User: Which surface of the target, a DUF6318 domain-containing protein from Cellulosimicrobium, does this nanobody cover?

Target: MERDDAEGAAAAAEYFLELYPYVMATGDTADWEAMSHSQCDTCSDFLEQARTISLRDDVFSGGTVAATVDEPGRYVRDEATGLQPLDLTFEQEPISIVDRDGAEVFSTSMESDTRRVEMGTLDGEWIVVTIGEIPS

Starting nanobody: QVQLVETGGGLVQAGGSLRLSCATSGFTLSKSFMGWYRQAPGKERELVASIDVDGRTYYADSVKGRFTISRDNAKNTISLEMNSLKPDDTAVYYCNILHSSGAFLSNWGQGTQVTVSS

Computed backbone of the complex, before any changes:
Amino acid sequence: MERDDAEGAAAAAEYFLELYPYVMATGDTADWEAMSHSQCDTCSDFLEQARTISLRDDVFSGGTVAATVDEPGRYVRDEATGLQPLDLTFEQEPISIVDRDGAEVFSTSMESDTRRVEMGTLDGEWIVVTIGEIPS
Amino acid sequence: QVQLVETGGGLVQAGGSLRLSCATSGFTLSKSFMGWYRQAPGKERELVASIDVDGRTYYADSVKGRFTISRDNAKNTISLEMNSLKPDDTAVYYCNILHSSGAFLSNWGQGTQVTVSS
Repeated sequence: MERDDAEGAAAAAEYFLELYPYVMATGDTADWEAMSHSQCDTCSDFLEQARTISLRDDVFSGGTVAATVDEPGRYVRDEATGLQPLDLTFEQEPISIVDRDGAEVFSTSMESDTRRVEMGTLDGEWIVVTIGEIPS
Repeated sequence: QVQLVETGGGLVQAGGSLRLSCATSGFTLSKSFMGWYRQAPGKERELVASIDVDGRTYYADSVKGRFTISRDNAKNTISLEMNSLKPDDTAVYYCNILHSSGAFLSNWGQGTQVTVSS
């Protein structure tokens, strides 16, 4: 790991989310599996979606993600957990999923939101431990 | 807010039957592609059955002919009828929306335990 600070964690988190359309379109889950903590429910949901698309021979299109953590240096590692919290803002292009019969089974419009991502390390690499709502 | 509540699990002898129910709220069930999943200890969650908005169904090979998924839009429920149960069917069973998309949030409920004794 080149950076073990908030900036390194932010880059890893941004990369993880930006992989979304590639993983969904191709079914190549290897990088996501390697970057996902076993307790990350949202990560598991994405892996299950990718597997379902592949299992059904659905066609995924669109869904490009641009993800950004503003000023990563302002985030402080949580002493109790050792995790690096980050607020990640994303924009996602519309998604379309069409089944093998040509019927559209899922679609979205352009989305934008912010998520609290908690990053940890495993064997010197950043991994995603949780993705959730911003604490109120 | 999406909520999914699974019920109907329990302990049953091999060859027996169970009917699972999933109460849904916070989304329009009649326009949703729904699935039943299961997860045995130490294994990944797997899709066992699904039903789309037009009523077309999918079943994993391991349960085909034994499990039946159905939807009741008026009651906001989906069900899984499980017949000829085997010890290998032992797992926690969950329902969910198959297209829980790009909001980067999880909607999983608590699930319901099914245990099949030999």

Model: It covers a helical stretch from target Asp41 to Arg56, plus nearby strands and loops bearing Asp99, Val105, Phe106 and Arg115. Numbering is sequential along each chain, not an antibody scheme. All structures and outcomes here are computed predictions rather than measurements.

User: Each round mutates the template, the best binder so far. What happens to affinity with H99V+A103Y?

Model: Predicted affinity falls. In the template's CDR3 loop, His99 rests against target Phe106, and Ala103's backbone hydrogen-bonds to target Arg115. The mutations shrink one side chain and enlarge the other, but the variant has no reliable placement, so the cause is unclear.

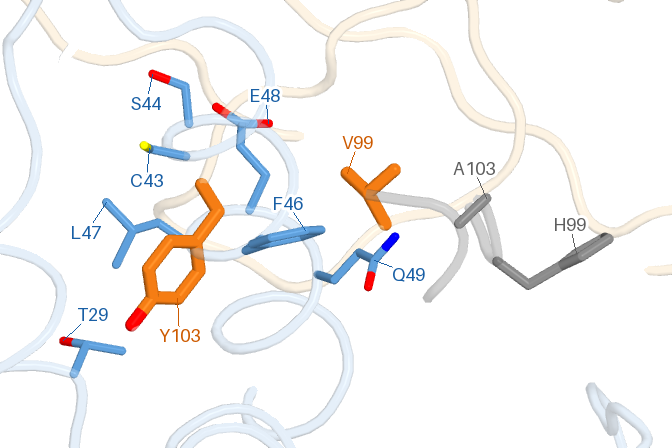
H99V+A103Y overlaid on the template's pose near target Phe46 and Gln49, with old side chains gray, new ones orange and target residues blue. These views use one predicted model apiece and draw its polar contacts as dashes; the discussion ignores those that don't recur across predictions.

User: What does G102H+S106F do to binding?

Model: It weakens predicted binding. In CDR3, Gly102 only grazes the target, while Ser106 touches target Asp41 and hydrogen-bonds to Asp45. Phenylalanine lacks that hydroxyl, but the variant's position is uncertain and neither mutation can be singled out.

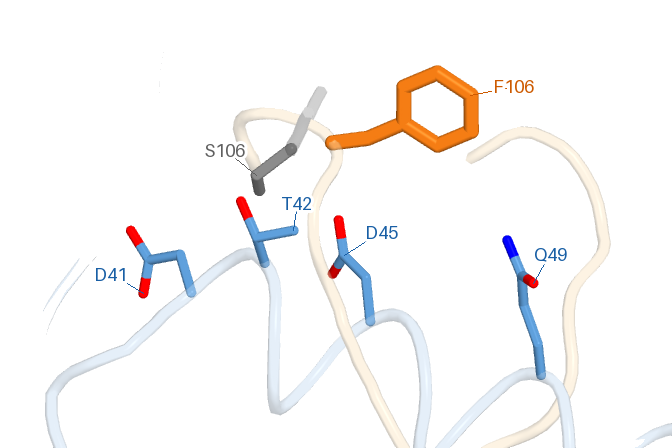
S106F overlaid on the template's pose near target Asp41 and Asp45.

User: What is the consequence of F104L?

Model: Decline, as predicted. Phe104 in CDR3 brushes target Thr42, Phe46 and Arg115. Leucine stays hydrophobic but gives up the ring. That shape may matter, though no dependable pose confirms it.

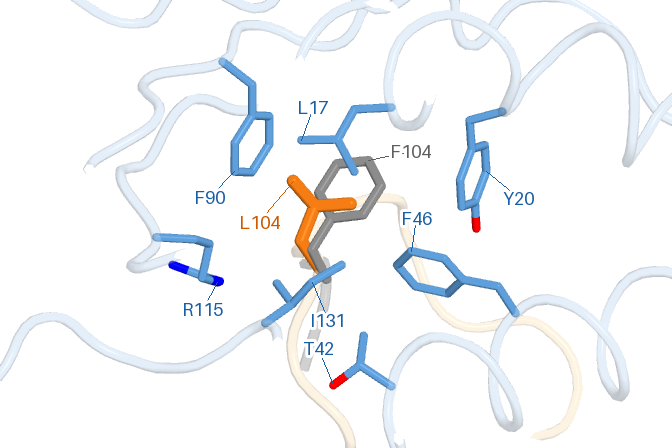
F104L near target Tyr20, Phe46 and Phe90.

User: Is binding better after S100A+L105S, or not?

Model: Not better; it is predicted to be worse. Binder Ser100 hardly reaches target Gln49, whereas Leu105 lies against target Arg115, Gly132 and Glu133. Removing leucine's bulk could cost packing, but the mutations come together and the new contacts are unresolved.

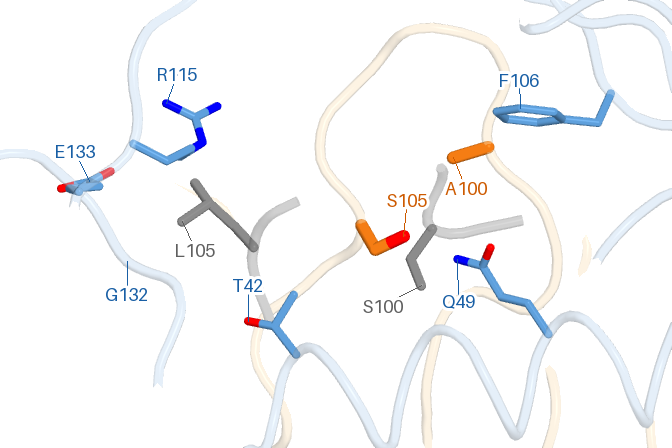
S100A+L105S overlaid on the template's pose near target Gln49, Arg115 and Glu133.

User: Compared with the template, does S101P+S106T improve binding?

Model: No, computed binding declines. Binder Ser101 skims target Tyr20, Gln49 and Phe106, among others. Proline restricts the loop's backbone, while threonine keeps the hydroxyl that binder Ser106 offers target Asp45. Without a trustworthy pose, the loss is unexplained.

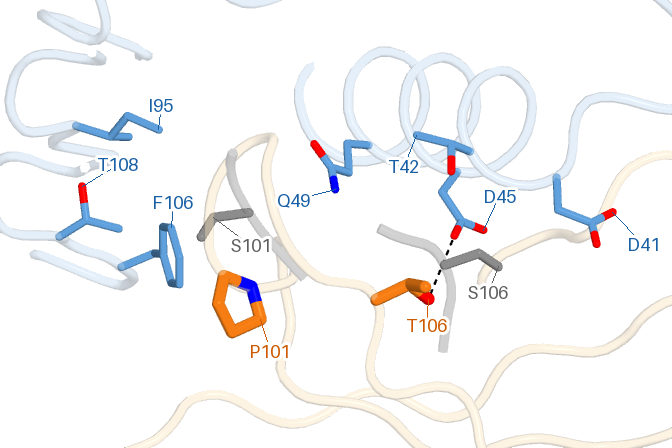
S101P+S106T near target Asp45, Gln49 and Phe106.

User: After A103Y+F104Y, how well does the nanobody bind?

Model: Probably less well, by prediction. Binder Ala103, whose backbone bonds to target Arg115, gains a large ring, and binder Phe104 gains a hydroxyl near target Phe46. Crowding is conceivable, but the variant cannot be placed with confidence.

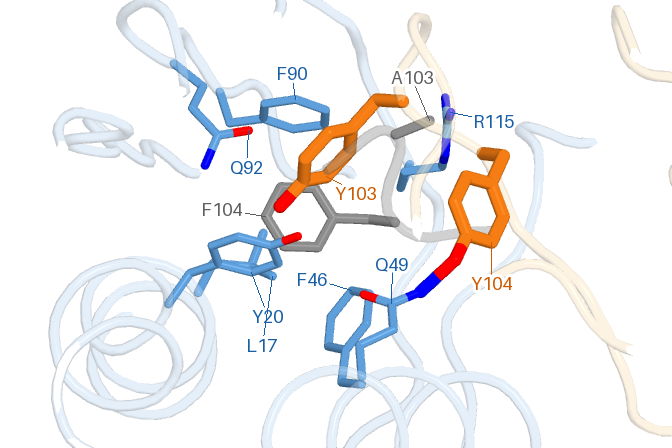
A103Y+F104Y near target Tyr20, Phe46 and Arg115.

User: What happens to affinity with L98A+F104R?

Model: Modelled affinity drops. Binder Leu98 leans on target Thr52, which alanine may be too short to reach, and arginine puts a charge where binder Phe104 is hydrophobic. Either could hurt; the pose is too uncertain to say.

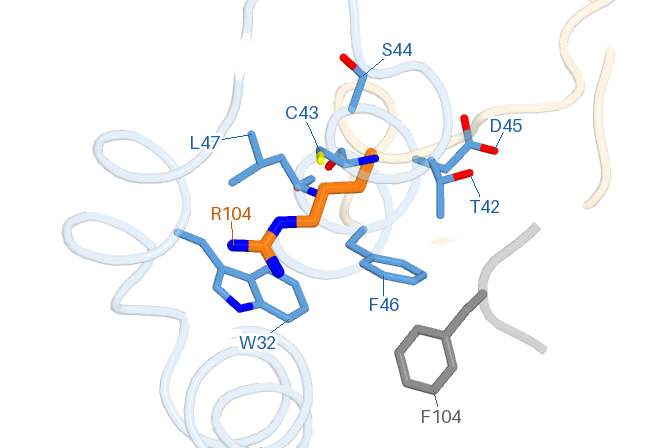
F104R overlaid on the template's pose near target Thr42, Asp45 and Phe46.

User: What does F33W+N107D do to binding?

Model: It is expected to weaken it. Phe33 in CDR1 sits against target Arg56 and Val105, while Asn107 in CDR3 has no stable contact. The variant brings a larger ring and a negative charge, but no clear pose to show which matters.

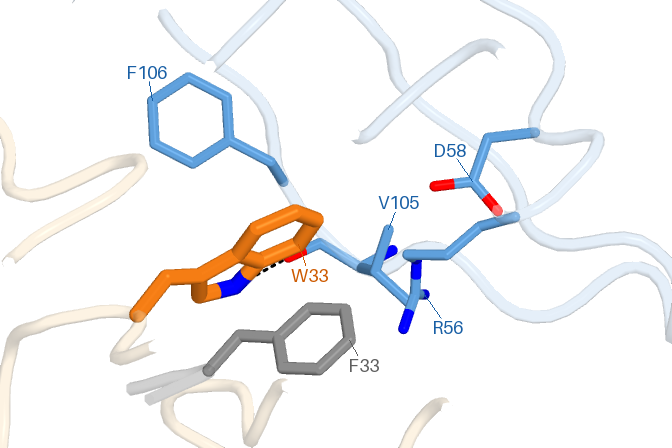
F33W near target Arg56 and Val105.

User: And H99R+L105M?

Model: Decline, in the prediction. Binder His99, against target Phe106, and binder Leu105, against target Arg115, Gly132 and Glu133, both give way to longer, more flexible side chains. Their new contacts cannot be established, so the starting design remains the template.

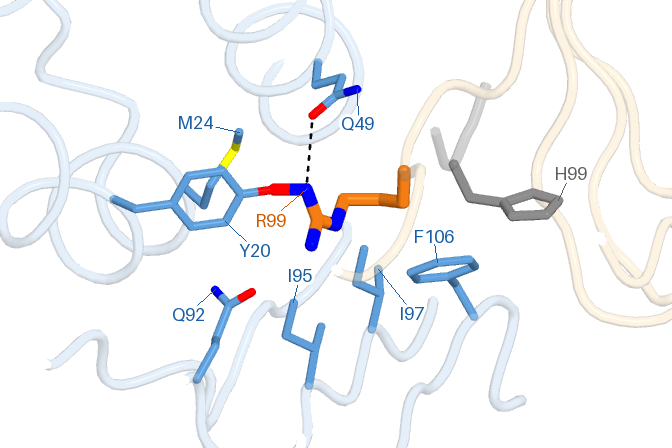
H99R near target Tyr20, Gln49 and Phe106.

User: Is binding better after V53I, or not?

Model: Better, according to the prediction, and this becomes the template. Neither valine nor isoleucine at this CDR2 position touches the target steadily, so the effect seems indirect. The pose shifts: framework Glu44 meets target Arg51, and framework Leu47 meets target Leu55 and Arg56. Meanwhile, binder Arg56 loses its salt bridge to target Asp99, and binder Leu105 leaves target Gly132.

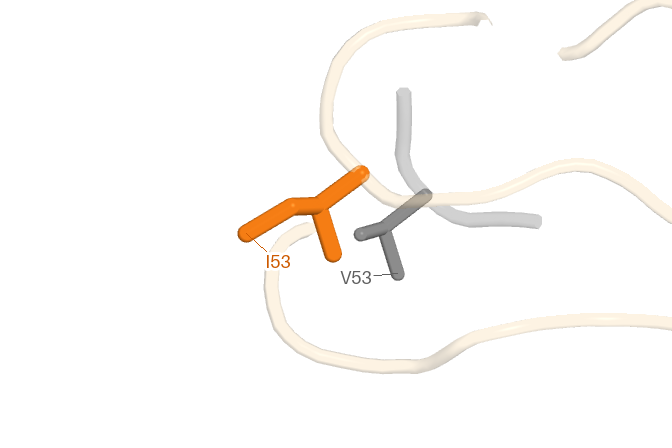
V53I, with no target residue close enough to be drawn.

User: Compared with that template, does D54S+H99F improve binding?

Model: Yes, predicted binding improves greatly, and both mutations carry forward. In CDR2, Asp54 has no lasting contact, whereas Ser54 hydrogen-bonds to the backbone of target Glu104. Removing a negative charge near that glutamate may also help.

Binder His99 by now touches target Gln49, Thr52, Ile53, Ile97 and Phe106 and hydrogen-bonds to Asp58. Phe99 gives up Thr52 and Asp58 but keeps the rest, a largely hydrophobic patch that plausibly suits a nonpolar ring.

The pose shifts again. Binder Phe33 gains packing on target Thr52 and Arg56, and binder Asp52 forms a salt bridge with that arginine, while the framework contacts with target Arg51 and Leu55 just gained disappear. Neither mutation can take sole credit.

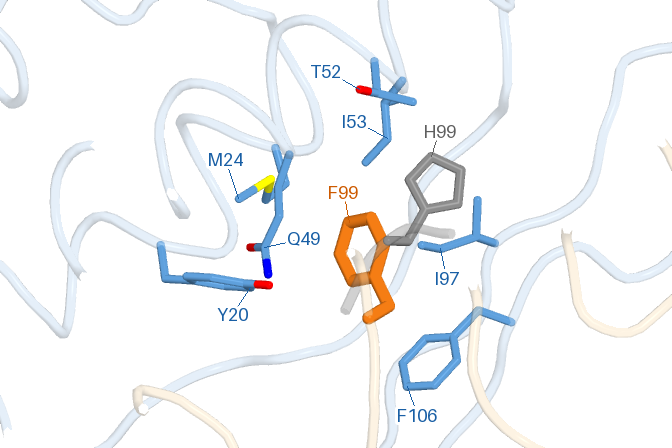
H99F near target Gln49, Ile53, Ile97 and Phe106.

User: After A103L, how well does it bind?

Model: Probably less well, the prediction suggests. Binder Ala103 makes backbone hydrogen bonds to target Glu111 and Arg115; leucine loses them and presses on target Tyr20 and Phe90. Binder Phe104 loses Tyr20, and framework Trp108 loses target Asp41 and Asp45. Extra bulk seems to displace the loop, consistent with both earlier variants carrying tyrosine here.

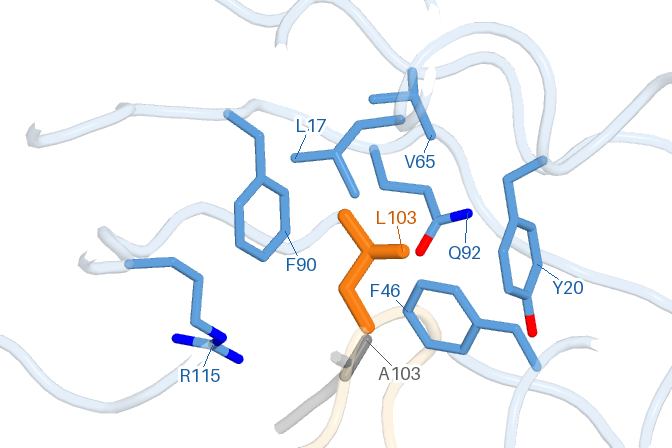
A103L near target Tyr20, Phe90 and Arg115.

User: What happens to affinity with R56Y+L105F?

Model: Predicted affinity falls sharply. Binder Arg56, once more paired with target Asp99, becomes a tyrosine that lies against the target's own Arg56, and the salt bridge goes. Binder Phe105 keeps leucine's partners, yet binder Ala103 loses both backbone bonds and binder Phe33 leaves target Thr52. The lost charge pair and a disturbed CDR3 could both contribute.

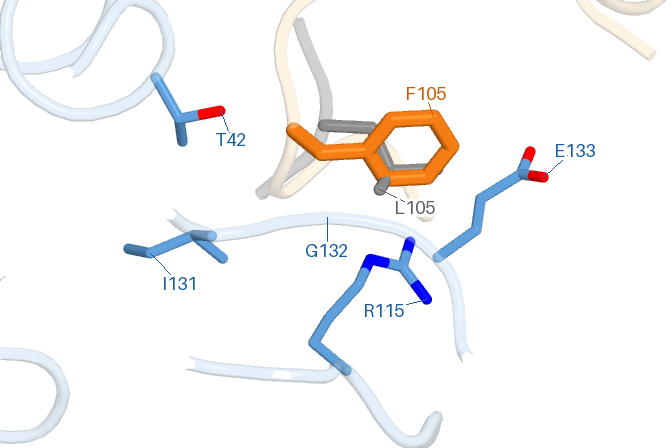
L105F near target Arg115, Gly132 and Glu133.

User: What does D52L do to binding?

Model: It greatly weakens modelled binding. Asp52 in CDR2 forms a salt bridge with target Arg56 and touches Val105. Leucine contacts both but cannot pair with the charge. Neighboring binder Ile53, which in this template packs on target Glu104 and Val105 and bonds backbone to backbone with Val105, loses all of that. The aspartate appears to anchor CDR2.

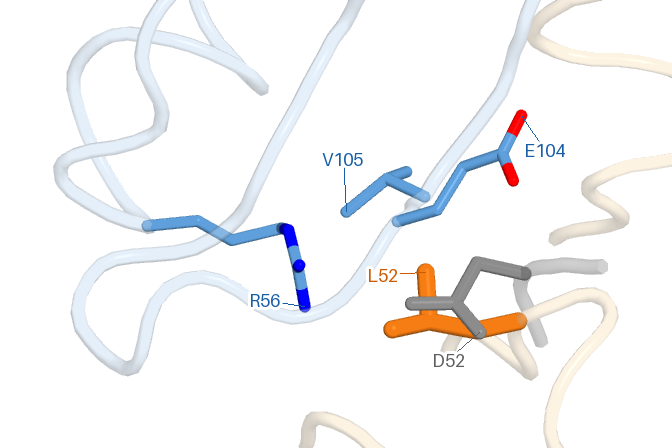
D52L near target Arg56, Glu104 and Val105.

User: What is the consequence of S106F alone?

Model: None of note is predicted, so the template stays. Binder Ser106 touches target Asp41 and Thr42 and hydrogen-bonds to Asp45. Phenylalanine instead spreads over Thr42, Asp45, Phe46 and Gln49, while binder Trp108 loses Asp41. The added packing may offset the lost bond.

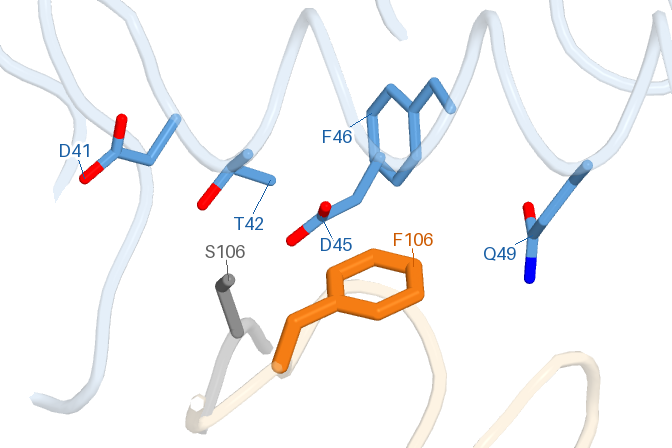
S106F near target Thr42, Asp45, Phe46 and Gln49.

User: Is binding better after F99R, or not?

Model: No, it is predicted to be far worse. Arginine keeps target Phe106 but leaves Gln49, Ile53 and Ile97, hydrogen-bonding to Tyr20 and Gln92 instead. Binder Ile53 and Ser54 lose their bonds to the target's backbone, and new contacts with target Thr42, Asp45 and Thr52 do not compensate. This site seems to prefer an uncharged ring, which also fits the earlier variants with valine or arginine here.

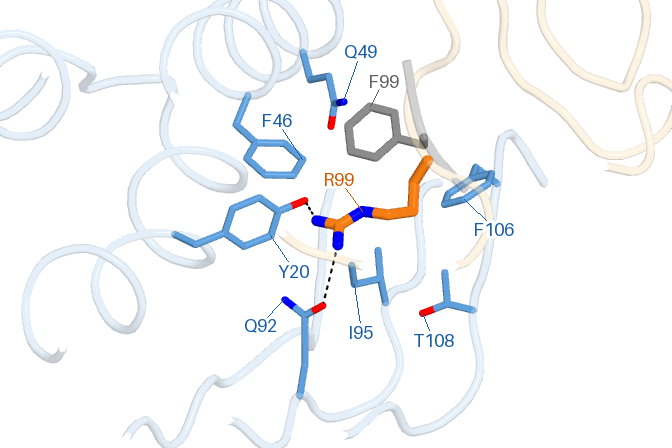
F99R near target Tyr20, Gln92 and Phe106.

User: Compared with the template, does G102Q improve binding?

Model: No, computed binding is on a par, and the template is kept. Binder Gly102 makes a backbone hydrogen bond to target Glu111, whereas glutamine only grazes Glu111 and Arg115. Binder Phe99 picks up target Met24, perhaps balancing the loss.

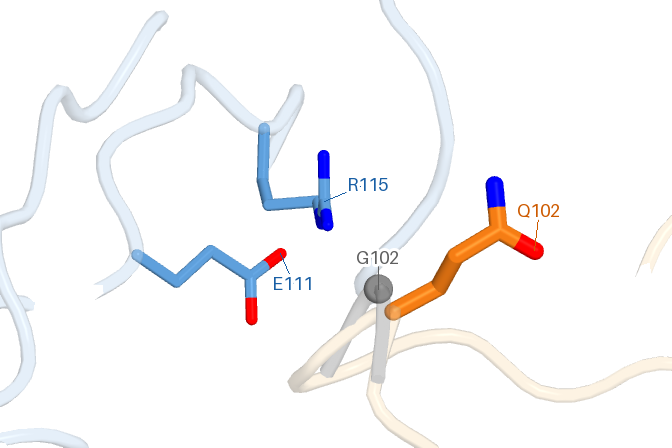
G102Q near target Glu111 and Arg115.

User: Which design is best overall?

Model: The one carrying V53I+D54S+H99F, with a confidently modelled interface and far better predicted binding than the start.

Final nanobody: QVQLVETGGGLVQAGGSLRLSCATSGFTLSKSFMGWYRQAPGKERELVASIDISGRTYYADSVKGRFTISRDNAKNTISLEMNSLKPDDTAVYYCNILFSSGAFLSNWGQGTQVTVSS

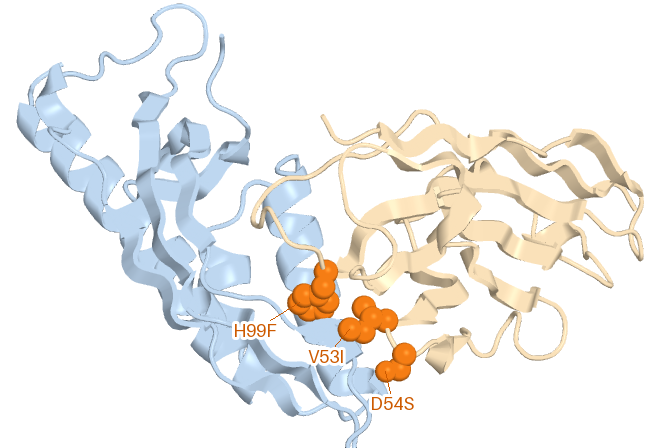
The final complex, with the target pale blue, the binder pale orange and side chains that differ from the start as orange spheres.

User: What does this target want from a binder?

Model: In CDR2, the predictions favor complementary charges: binder Asp52 for target Arg56, and probably binder Arg56 for target Asp99. Between them, hydrophobic Ile53 and small, polar Ser54 engage target Glu104 and Val105, including their backbone.

In CDR3, they favor an uncharged aromatic at binder position 99, against target Ile53, Ile97 and Phe106, and a small residue at 103, whose backbone bonds to target Glu111 and Arg115. Binder Phe104 ends up among target Leu17, Tyr20, Phe46, Val65 and Phe90, suggesting its ring is worth keeping. Binder Phe33, Leu98, Leu105 and Trp108 add packing, though none is mutated alone.

Glutamine at binder position 102 and phenylalanine at 106 are each tolerated without gain. The predictions argue against leucine replacing binder Asp52, arginine at 99 and bulk at 103, where new contacts come at the cost of hydrogen bonds that appear to hold the loops in place.